The target is a DUF7148 domain-containing protein from Mesangiospermae.

Target sequence: MVAKRLRAAPGKGGIVPAEDDGVSLGTVKLPGNIDVPRFETLLFQWGNSLCQGANLPLPVPLKVDKIEGGIRLGFIAIEDGATQTLVYIDCVIFQAPDGSGPVFQATRNGPMKDKEPPGEPRIMRSLLVALEKSIQIARV

Starting binder sequence: QEEEEEEEDDRFIVNQDAFMSGAEGEQAKKDALLLLILMMKEEIKNGGGDEEDEEQLRRLMEEYEKLLRKQQ

In silico complex, binder last:
């Protein structure tokens, strides 16, 4: 009885194997004329500003990484004097399966994804503002 | 960098260098600066920024206008 779970045996041993089980934090439909690479760059600049302790005081530090389709905001935790990222928010753009156009989605992922990390509501409010402004900039 | 904390005033801190980091090329620089400006406007409106914040916003807007003129 062979377990035939298709574990990415043809795949890549991906570091992100089951990200499809993340917790949805929200979705926003984007204009069909949005410049996606430009929008992704603006998302990264916004995430970078959060990580540098800029205009949003947060209870834990963040790090930002580029990922396919968007960015990842990792919540840095200290465990035994070492830093770890056990929960993160993925902000990605994809085409809606029904063909209605590009969609932005934020999901919480990671081993601790079932628990809201500190500061997440402030981050999501800032993200909504950043989305609105980035859409204004990138739609042309 | 050692510092300790200089909590001068954490009400509204803008870090332009961090915001612009990684912006390559003139268009990306213009876009990032505009995003910073628009977000700073929203934060001043929501947080009641003081005169220093408004002056910084004016300087950022002047930089943005200069970038637009160079593109003409």
């Amino acid at each position: 009885m062979v377990a035939k779970r298709l574990r990415a045996a043809p795949g890549k041993g991906g570091i992100v194997p089951a990200e499809d089980d993340g917790v949805s934090l929200g979705t926003v439909k984007l204009p069909g004329n949005i410049d996606v690479p430009r929008f992704e760059t603006l998302l990264f600049q916004w995430g970078n500003s959060l990580c540098q302790g800029a205009n949003l005081p947060l209870p834990v530090p963040l790090k930002v990484d580029k990922i396919e389709g968007g960015i990842r905001l990792g919540f840095i935790a200290i465990e035994d004097g070492a830093t770890q990222t056990l929960v993160y928010i993925d902000c990605v753009i994809f085409q809606a399966p029904d063909g209605s156009g590009p969609v932005f989605q934020a999901t919480r992922n990671g081993p601790m994804k079932d628990k809201e990390p500190p500061g997440e509501p402030r981050i999501m409010r800032s993200l909504l503002v950043a989305l609105e402004k980035s859409i204004q900039i990138a739609r042309v | 960098q050692e510092e300790e904390e200089e909590e001068e005033d954490d009400r509204f801190i803008v870090n332009q260098d961090a915001f612009m980091s990684g912006a390559e090329g003139e268009q990306a620089k213009k876009d990032a600066l505009l995003l910073l400006i628009l977000m700073m406007k929203e934060e001043i409106k929501n947080g009641g920024g003081d005169e220093e914040d408004e002056e910084q916003l004016r300087r950022l807007m002047e930089e943005y206008e200069k970038l637009l003129r160079k593109q003409q």

All structures here were computed, and every change in binding reflects how a structure prediction model rated that variant's interface, with nothing measured.

## Design 1: L34K and E43Y

With L34K and E43Y, both in the binder's helix 2, predicted affinity fell far below that of the starting design, which served as the first reference. Leu34 had rested against the target's Ile137, while Glu43 had no consistent partner. The variant could not be placed reliably. A charged lysine may suit isoleucine poorly, but its effect could not be separated from the tyrosine's.

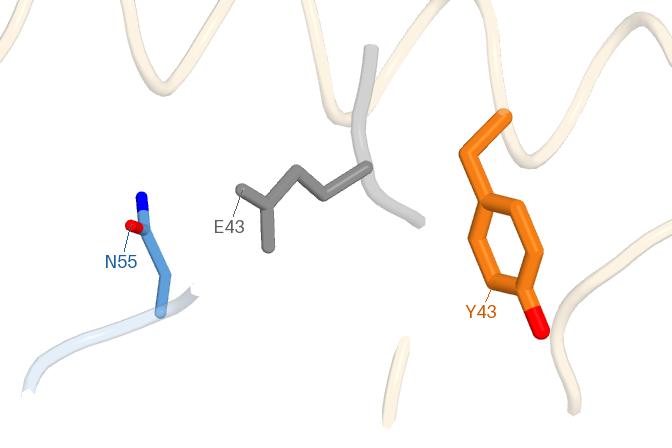
E43Y laid onto the earlier pose near Asn55, with the old side chain gray, the new one orange and target residues blue. The close-ups each come from a single predicted structure, whose polar contacts are dashed; the discussion ignores those that don't recur across predictions.

## Design 2: I13V

The loop change I13V scored level with the reference. Ile13 had formed a backbone-to-backbone hydrogen bond with the target's Asn55, whereas Val13 only grazed Ala54 and Asn55. That bond appeared dispensable, and the reference stayed.

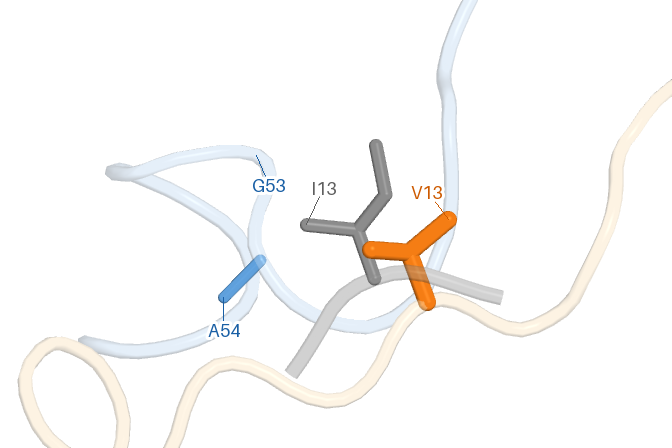
I13V beside the target's Gly53 and Ala54.

## Design 3: M20T and L34W

M20T in helix 1 and L34W in helix 2 were strongly disfavored by the calculation. Met20 had only brushed the target's Gln45, and Leu34 had leaned on Ile137. No dependable pose emerged. Tryptophan may have been too bulky, or threonine, a poorer helix former than methionine, may have unsettled helix 1.

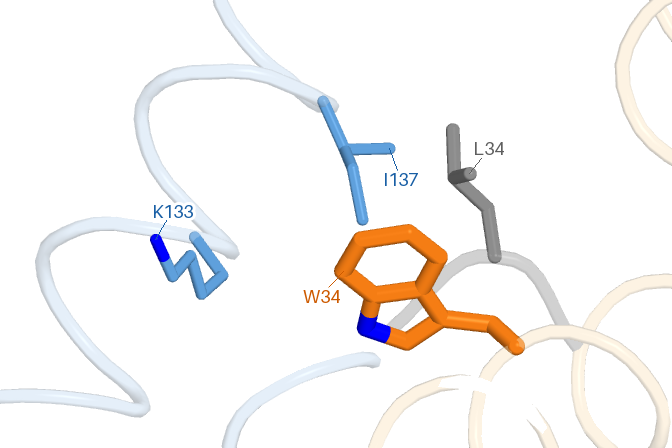
L34W laid onto the earlier pose, with the target's Lys133 and Ile137.

## Design 4: E43D

E43D, in helix 2, increased predicted affinity and became the reference. Neither glutamate nor the shorter aspartate held a lasting contact with the target. Elsewhere, the binder's Asn15 gained a backbone hydrogen bond to the target's Asn55. Any benefit was probably indirect, since the contacts at position 43 did not explain it.

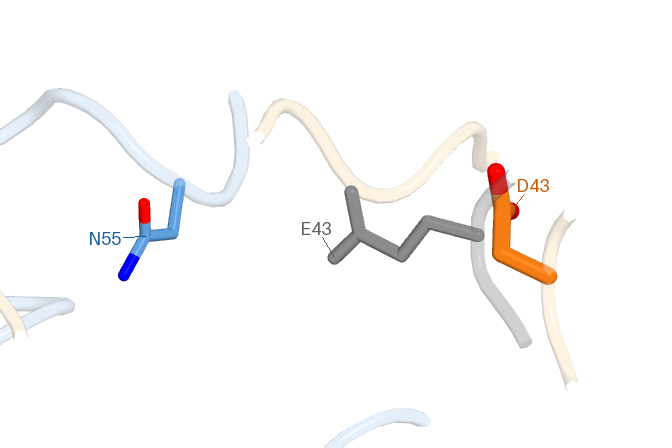
E43D with the target's Asn55.

## Design 5: Q27E and E42Q

Q27E and E42Q, both in helix 2, left predicted affinity essentially unchanged and were not kept. Position 27 lost its faint contact with the target's Arg38. Glu42 had lain against Val129 and formed a salt bridge with Lys133; neutral Gln42 kept only the Val129 contact. The backbone hydrogen bond to Asn55 passed from the binder's Asn15 to Ile13. In this setting, the salt bridge seemed expendable.

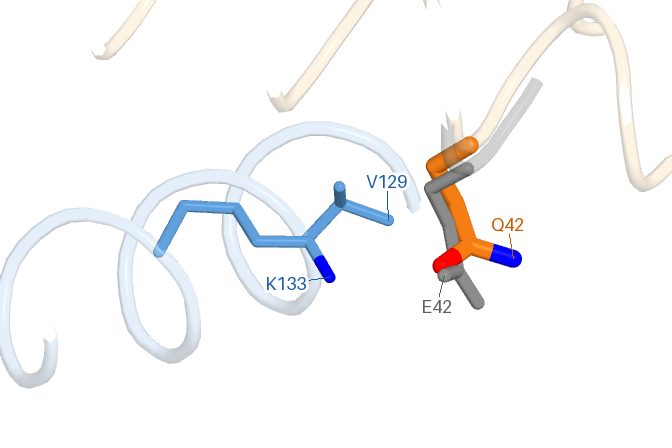
E42Q beside the target's Val129 and Lys133.

## Design 6: F19Y

F19Y, in helix 1, was predicted to destabilize the complex. Phe19 had sat against the target's Ser49, with a backbone hydrogen bond to Gln45. Tyr19 held neither, and the binder shifted, losing Asp10's salt bridges to the target's Arg122 and Arg125 and Phe12's contact with Asn55. The added hydroxyl may have lacked room or a hydrogen-bonding partner.

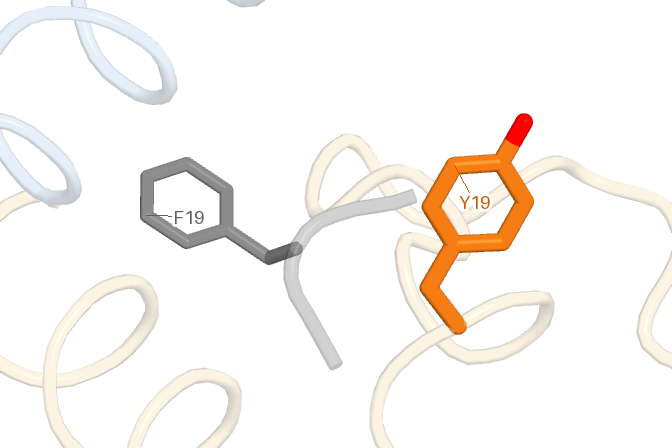
F19Y with the old binder laid onto the new pose, where no target residue is close enough to be drawn.

## Design 7: A23S and E42R

The design carrying A23S, in a loop, and E42R, in helix 2, was far less likely to bind, by the model. Ala23 had just reached the target's Gln45, and Glu42 had paired with Lys133. The new pose was uncertain. Arginine would set a positive charge beside that lysine, so repulsion was plausible, though serine may also have contributed.

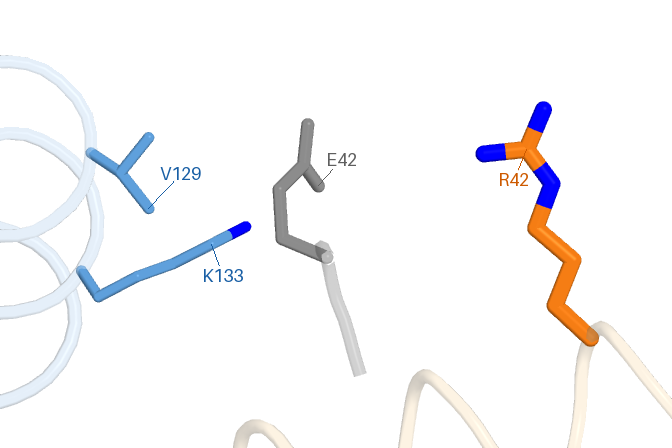
E42R laid onto the earlier pose, with the target's Val129 and Lys133.

## Design 8: M39R

M39R, in helix 2, sharply decreased predicted affinity. Met39 had nestled among the target's Trp46, Val129 and Ala130, and with arginine the model found no trustworthy arrangement. The change was made alone, and the likely reason was the cost of burying a charge in this nonpolar patch.

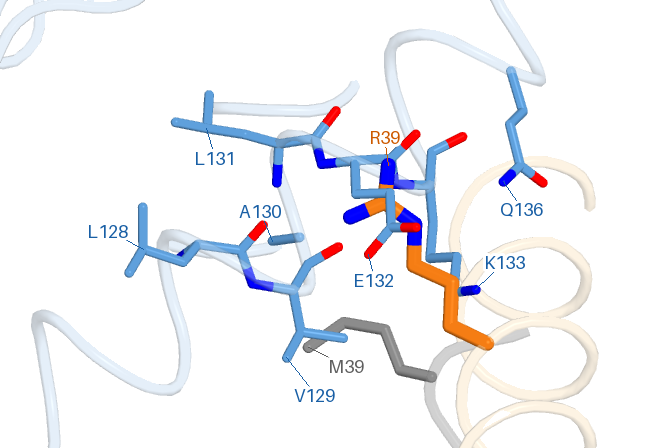
M39R laid onto the earlier pose, near target residues including Val129, Ala130 and Lys133.

## Design 9: S21E and A23L

S21E and A23L, in the loop between the binder's helices, scored above the reference and were carried forward. Glu21 kept serine's hydrogen bond to the target's Gln52 and its backbone bond to Gln45, but not the one to Asn48. Leu23 settled against Gln45, which alanine had hardly reached. That extra buried surface could explain the gain, although neither change was tested alone.

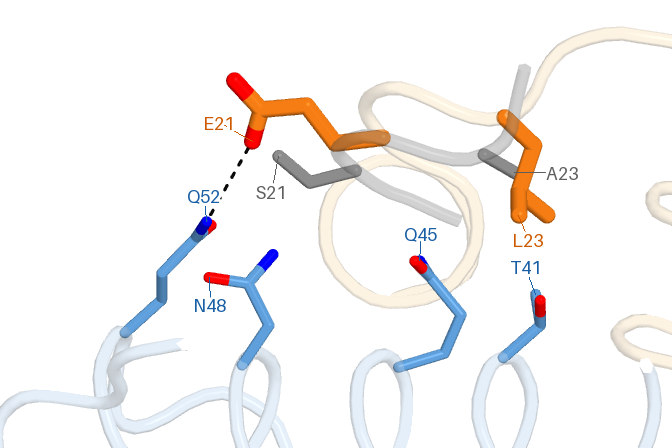
S21E and A23L with the target's Thr41, Gln45, Asn48 and Gln52.

## Design 10: V14P and F19M

V14P, in a loop, and F19M, in helix 1, were favored by the calculation, giving a new reference. Position 14 traded a light touch on the target's Ala54 for one on Ser49. Met19 retained phenylalanine's contacts with Trp46 and Ser49 and its backbone hydrogen bond to Gln45, and now also lay against Gln45.

Nearby, the binder's Asn15 and Ala18 gained backbone hydrogen bonds to Ser49 and Asn48 respectively, and Ala18 met Ser49. The binder's Phe12 and Ile13 let go of Asn55, and Ile13 of Pro57. Flexible methionine and loop-stiffening proline may together have seated this segment better on the target helix.

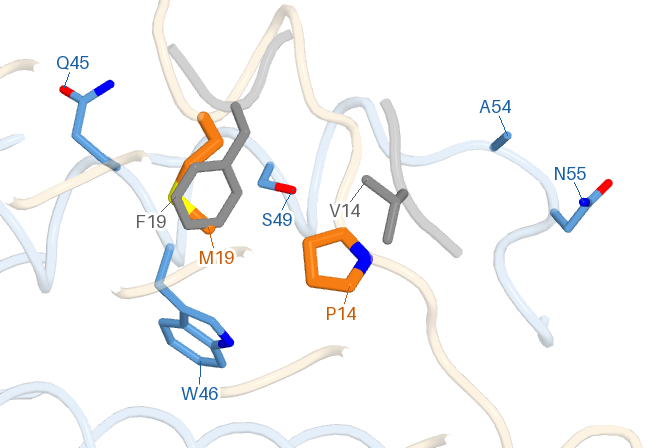
F19M and V14P with the target's Gln45, Trp46, Ser49, Ala54 and Asn55.

## Design 11: L23T and E42D

Predicted affinity dropped steeply with L23T in the loop and E42D in helix 2. Thr23 still met the target's Gln45. Asp42 touched Val129 and Lys133 but lacked glutamate's salt bridge. The binder also lost Met19's backbone hydrogen bond to Gln45 and Gln27's contact with Arg38. Since design 5 had tolerated losing the salt bridge, a wider loosening by the shorter side chains seemed more likely than that loss alone.

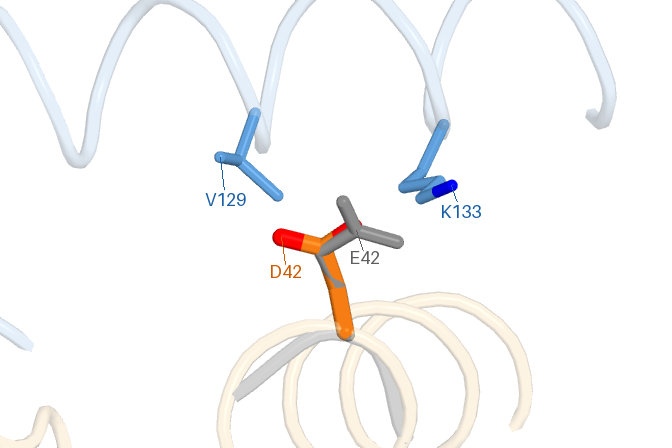
E42D beside the target's Val129 and Lys133.

## Design 12: L23N and D31T

L23N in the loop, together with D31T in helix 2, scored far below the reference. Leu23 had covered the target's Gln45, and Asp31 had formed a salt bridge with Arg38 while touching Leu42 and Ile137. The binder's placement became doubtful. Threonine cannot supply that charge pair and asparagine offers less nonpolar surface than leucine, so either could have been responsible.

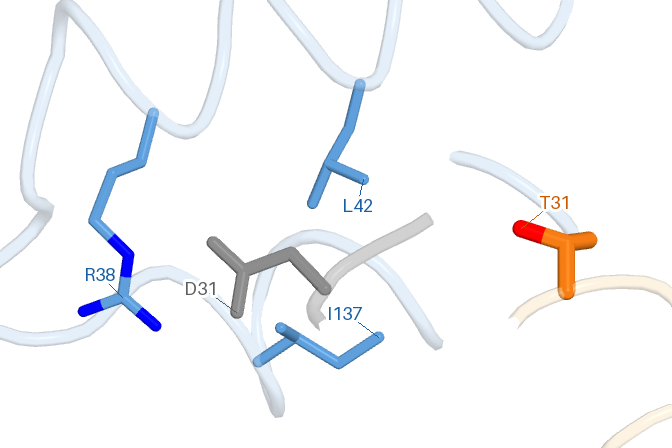
D31T laid onto the earlier pose, with the target's Arg38, Leu42 and Ile137.

## Design 13: Q27D and D31W

Q27D and D31W, both in helix 2, were predicted to destabilize the complex greatly. Gln27 and Asp31 had both engaged the target's Arg38, and the variant had no credible pose. Tryptophan removed the charge at position 31 and may have crowded Leu42 and Ile137. A new acid at position 27 did not rescue the design.

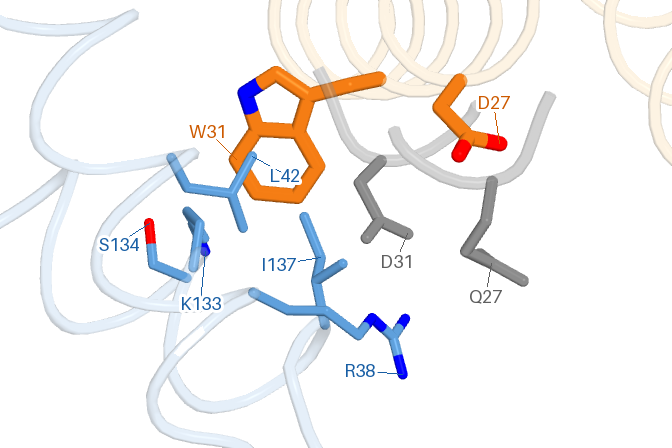
D31W and Q27D laid onto the earlier pose, near target residues including Arg38, Leu42 and Ile137.

## Design 14: F12E and L34K

F12E, in a loop, and L34K, in helix 2, made binding much less likely, by the model. Phe12 had rested on the target's Leu50; Glu12 instead met Leu56 and formed a salt bridge with Arg122. Lys34 still reached Ile137. The new charge pair apparently could not make up for replacing hydrophobic side chains with charged ones. L34K had also featured in design 1, again with a second change, so its own cost remained unknown.

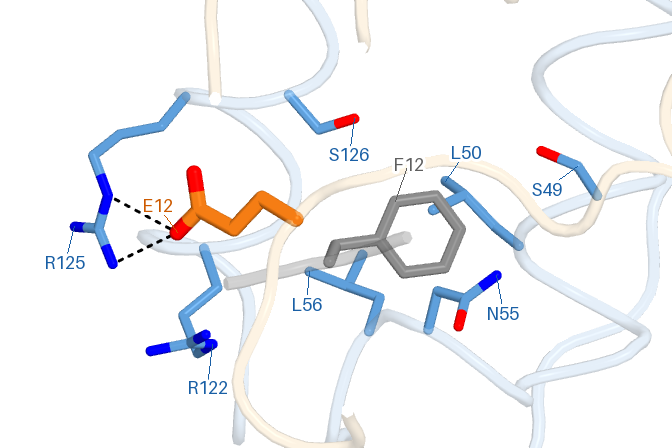
F12E among target residues including Leu50, Leu56 and Arg122.

## Design 15: E4I and A18G

The calculation was about neutral toward E4I, in the N-terminal loop, and A18G, in helix 1, so the reference stood. Position 4 had no regular target contact before or after. Gly18 kept the backbone hydrogen bond to the target's Asn48 but lost alanine's snug fit against Asn48, Ser49 and Gln52. The binder's Ile13 regained its backbone bond with Asn55, which may have offset this and the loss of Asn15's bond to Ser49.

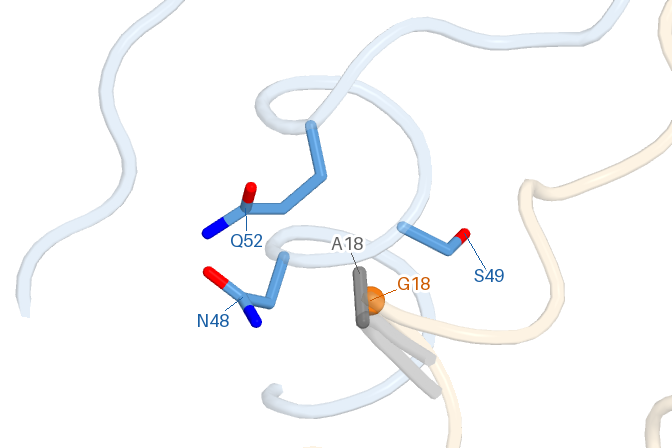
A18G beside the target's Asn48, Ser49 and Gln52.

## Design 16: E21Q and D31E

E21Q in the loop and D31E in helix 2 brought a large decrease in predicted affinity. Glu21 had been hydrogen-bonded to the target's Gln45, Asn48 and Gln52, and Asp31 had paired with Arg38. Conservative as both changes were, the model could not settle on a pose. Position 31 may need aspartate's short reach as well as its charge, or the amide at position 21 may have upset the hydrogen bonds.

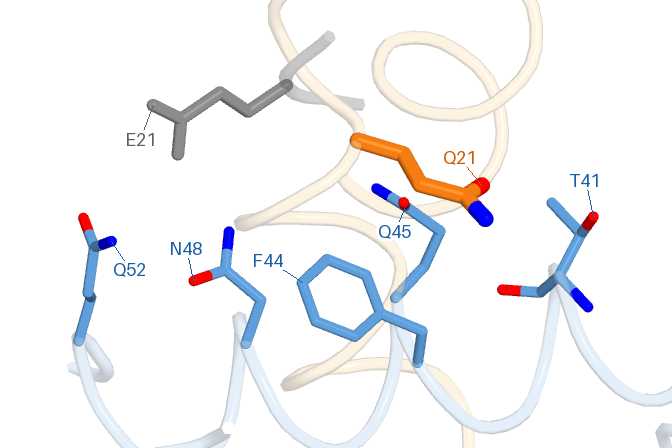
E21Q laid onto the earlier pose, near target residues including Gln45, Asn48 and Gln52.

## Design 17: L23F

On its own, the loop change L23F was heavily disfavored by the calculation. Phe23 lost leucine's hold on the target's Gln45, and the binder moved so that its Ala32 met Gln45 instead. The backbone hydrogen bonds from Asn15 to Ser49 and from Met19 to Gln45 disappeared, as did Ala18's contact with Ser49. The rigid ring probably did not fit where leucine had.

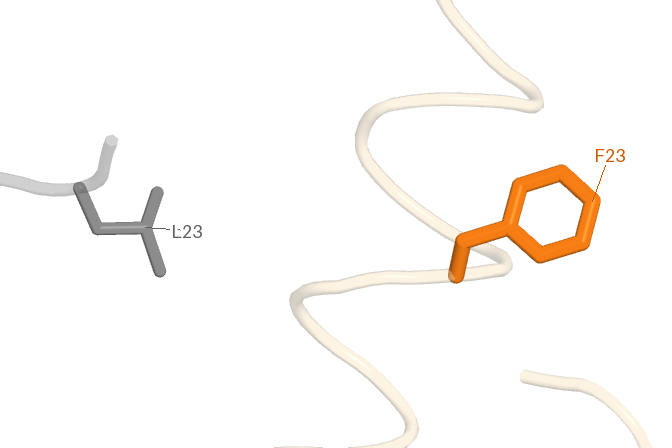
L23F with the old binder laid onto the new pose, where no target residue is near enough to be drawn.

## Design 18: Q27N and M39F

Q27N and M39F, both in helix 2, scored below the reference. The shorter Asn27 lost glutamine's contact with the target's Arg38, while Phe39 met the same Trp46, Val129 and Ala130 as methionine had. The lost contact or a less comfortable fit of the ring could account for the decrease.

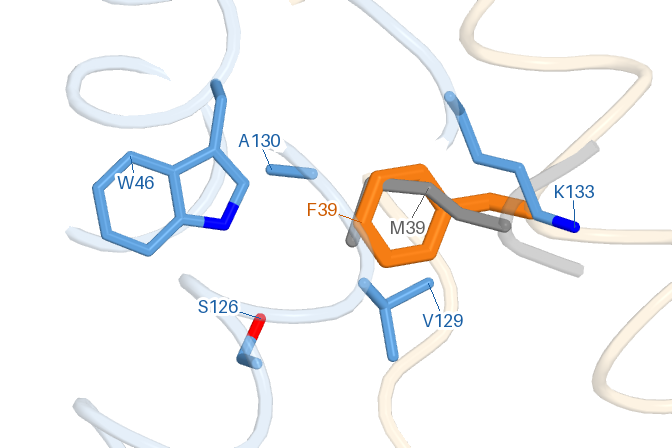
M39F among target residues including Trp46, Val129 and Ala130.

## Final design and target preferences

Design 10 was the best overall, carrying V14P, F19M, S21E, A23L and E43D. It scored far above the starting design, and its interface was predicted with confidence.

Final binder sequence: QEEEEEEEDDRFIPNQDAMMEGLEGEQAKKDALLLLILMMKEDIKNGGGDEEDEEQLRRLMEEYEKLLRKQQ

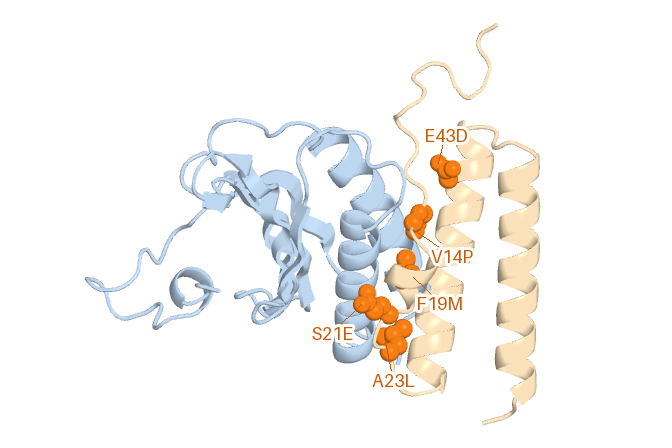
The whole final complex, with the target pale blue, the binder pale orange and the side chains that differ from the start as orange spheres.

The predictions favored a nonpolar face on binder helix 2, with Met39 against the target's Trp46, Val129 and Ala130, and Leu34, Leu35 and Leu38 around Ile137. Acidic residues flanked it: Asp31 paired with the target's Arg38 and Glu42 with Lys133, though glutamine was tolerated at position 42. Every design that replaced Leu34 or Asp31 fared far worse, always with another change present.

Along the target helix from Gln45 to Gln52, the predictions favored hydrogen bonds from binder positions 15, 18, 19 and 21, with a small residue at 18 and flexible nonpolar side chains, Met19 and Leu23, against Gln45. In the preceding loop, the binder's Phe12 covered the target's Leu50, and Asp10 paired with Arg122 and Arg125. Pro14 and Asp43 belonged to the favored design but made little or no direct contact.

The clearest things to avoid, each disfavored as a single change, were arginine at binder position 39, tyrosine at 19 and phenylalanine at 23. Paired changes also argued, less firmly, against charge at 12 or 34, tryptophan at 31 or 34, and arginine or aspartate at 42.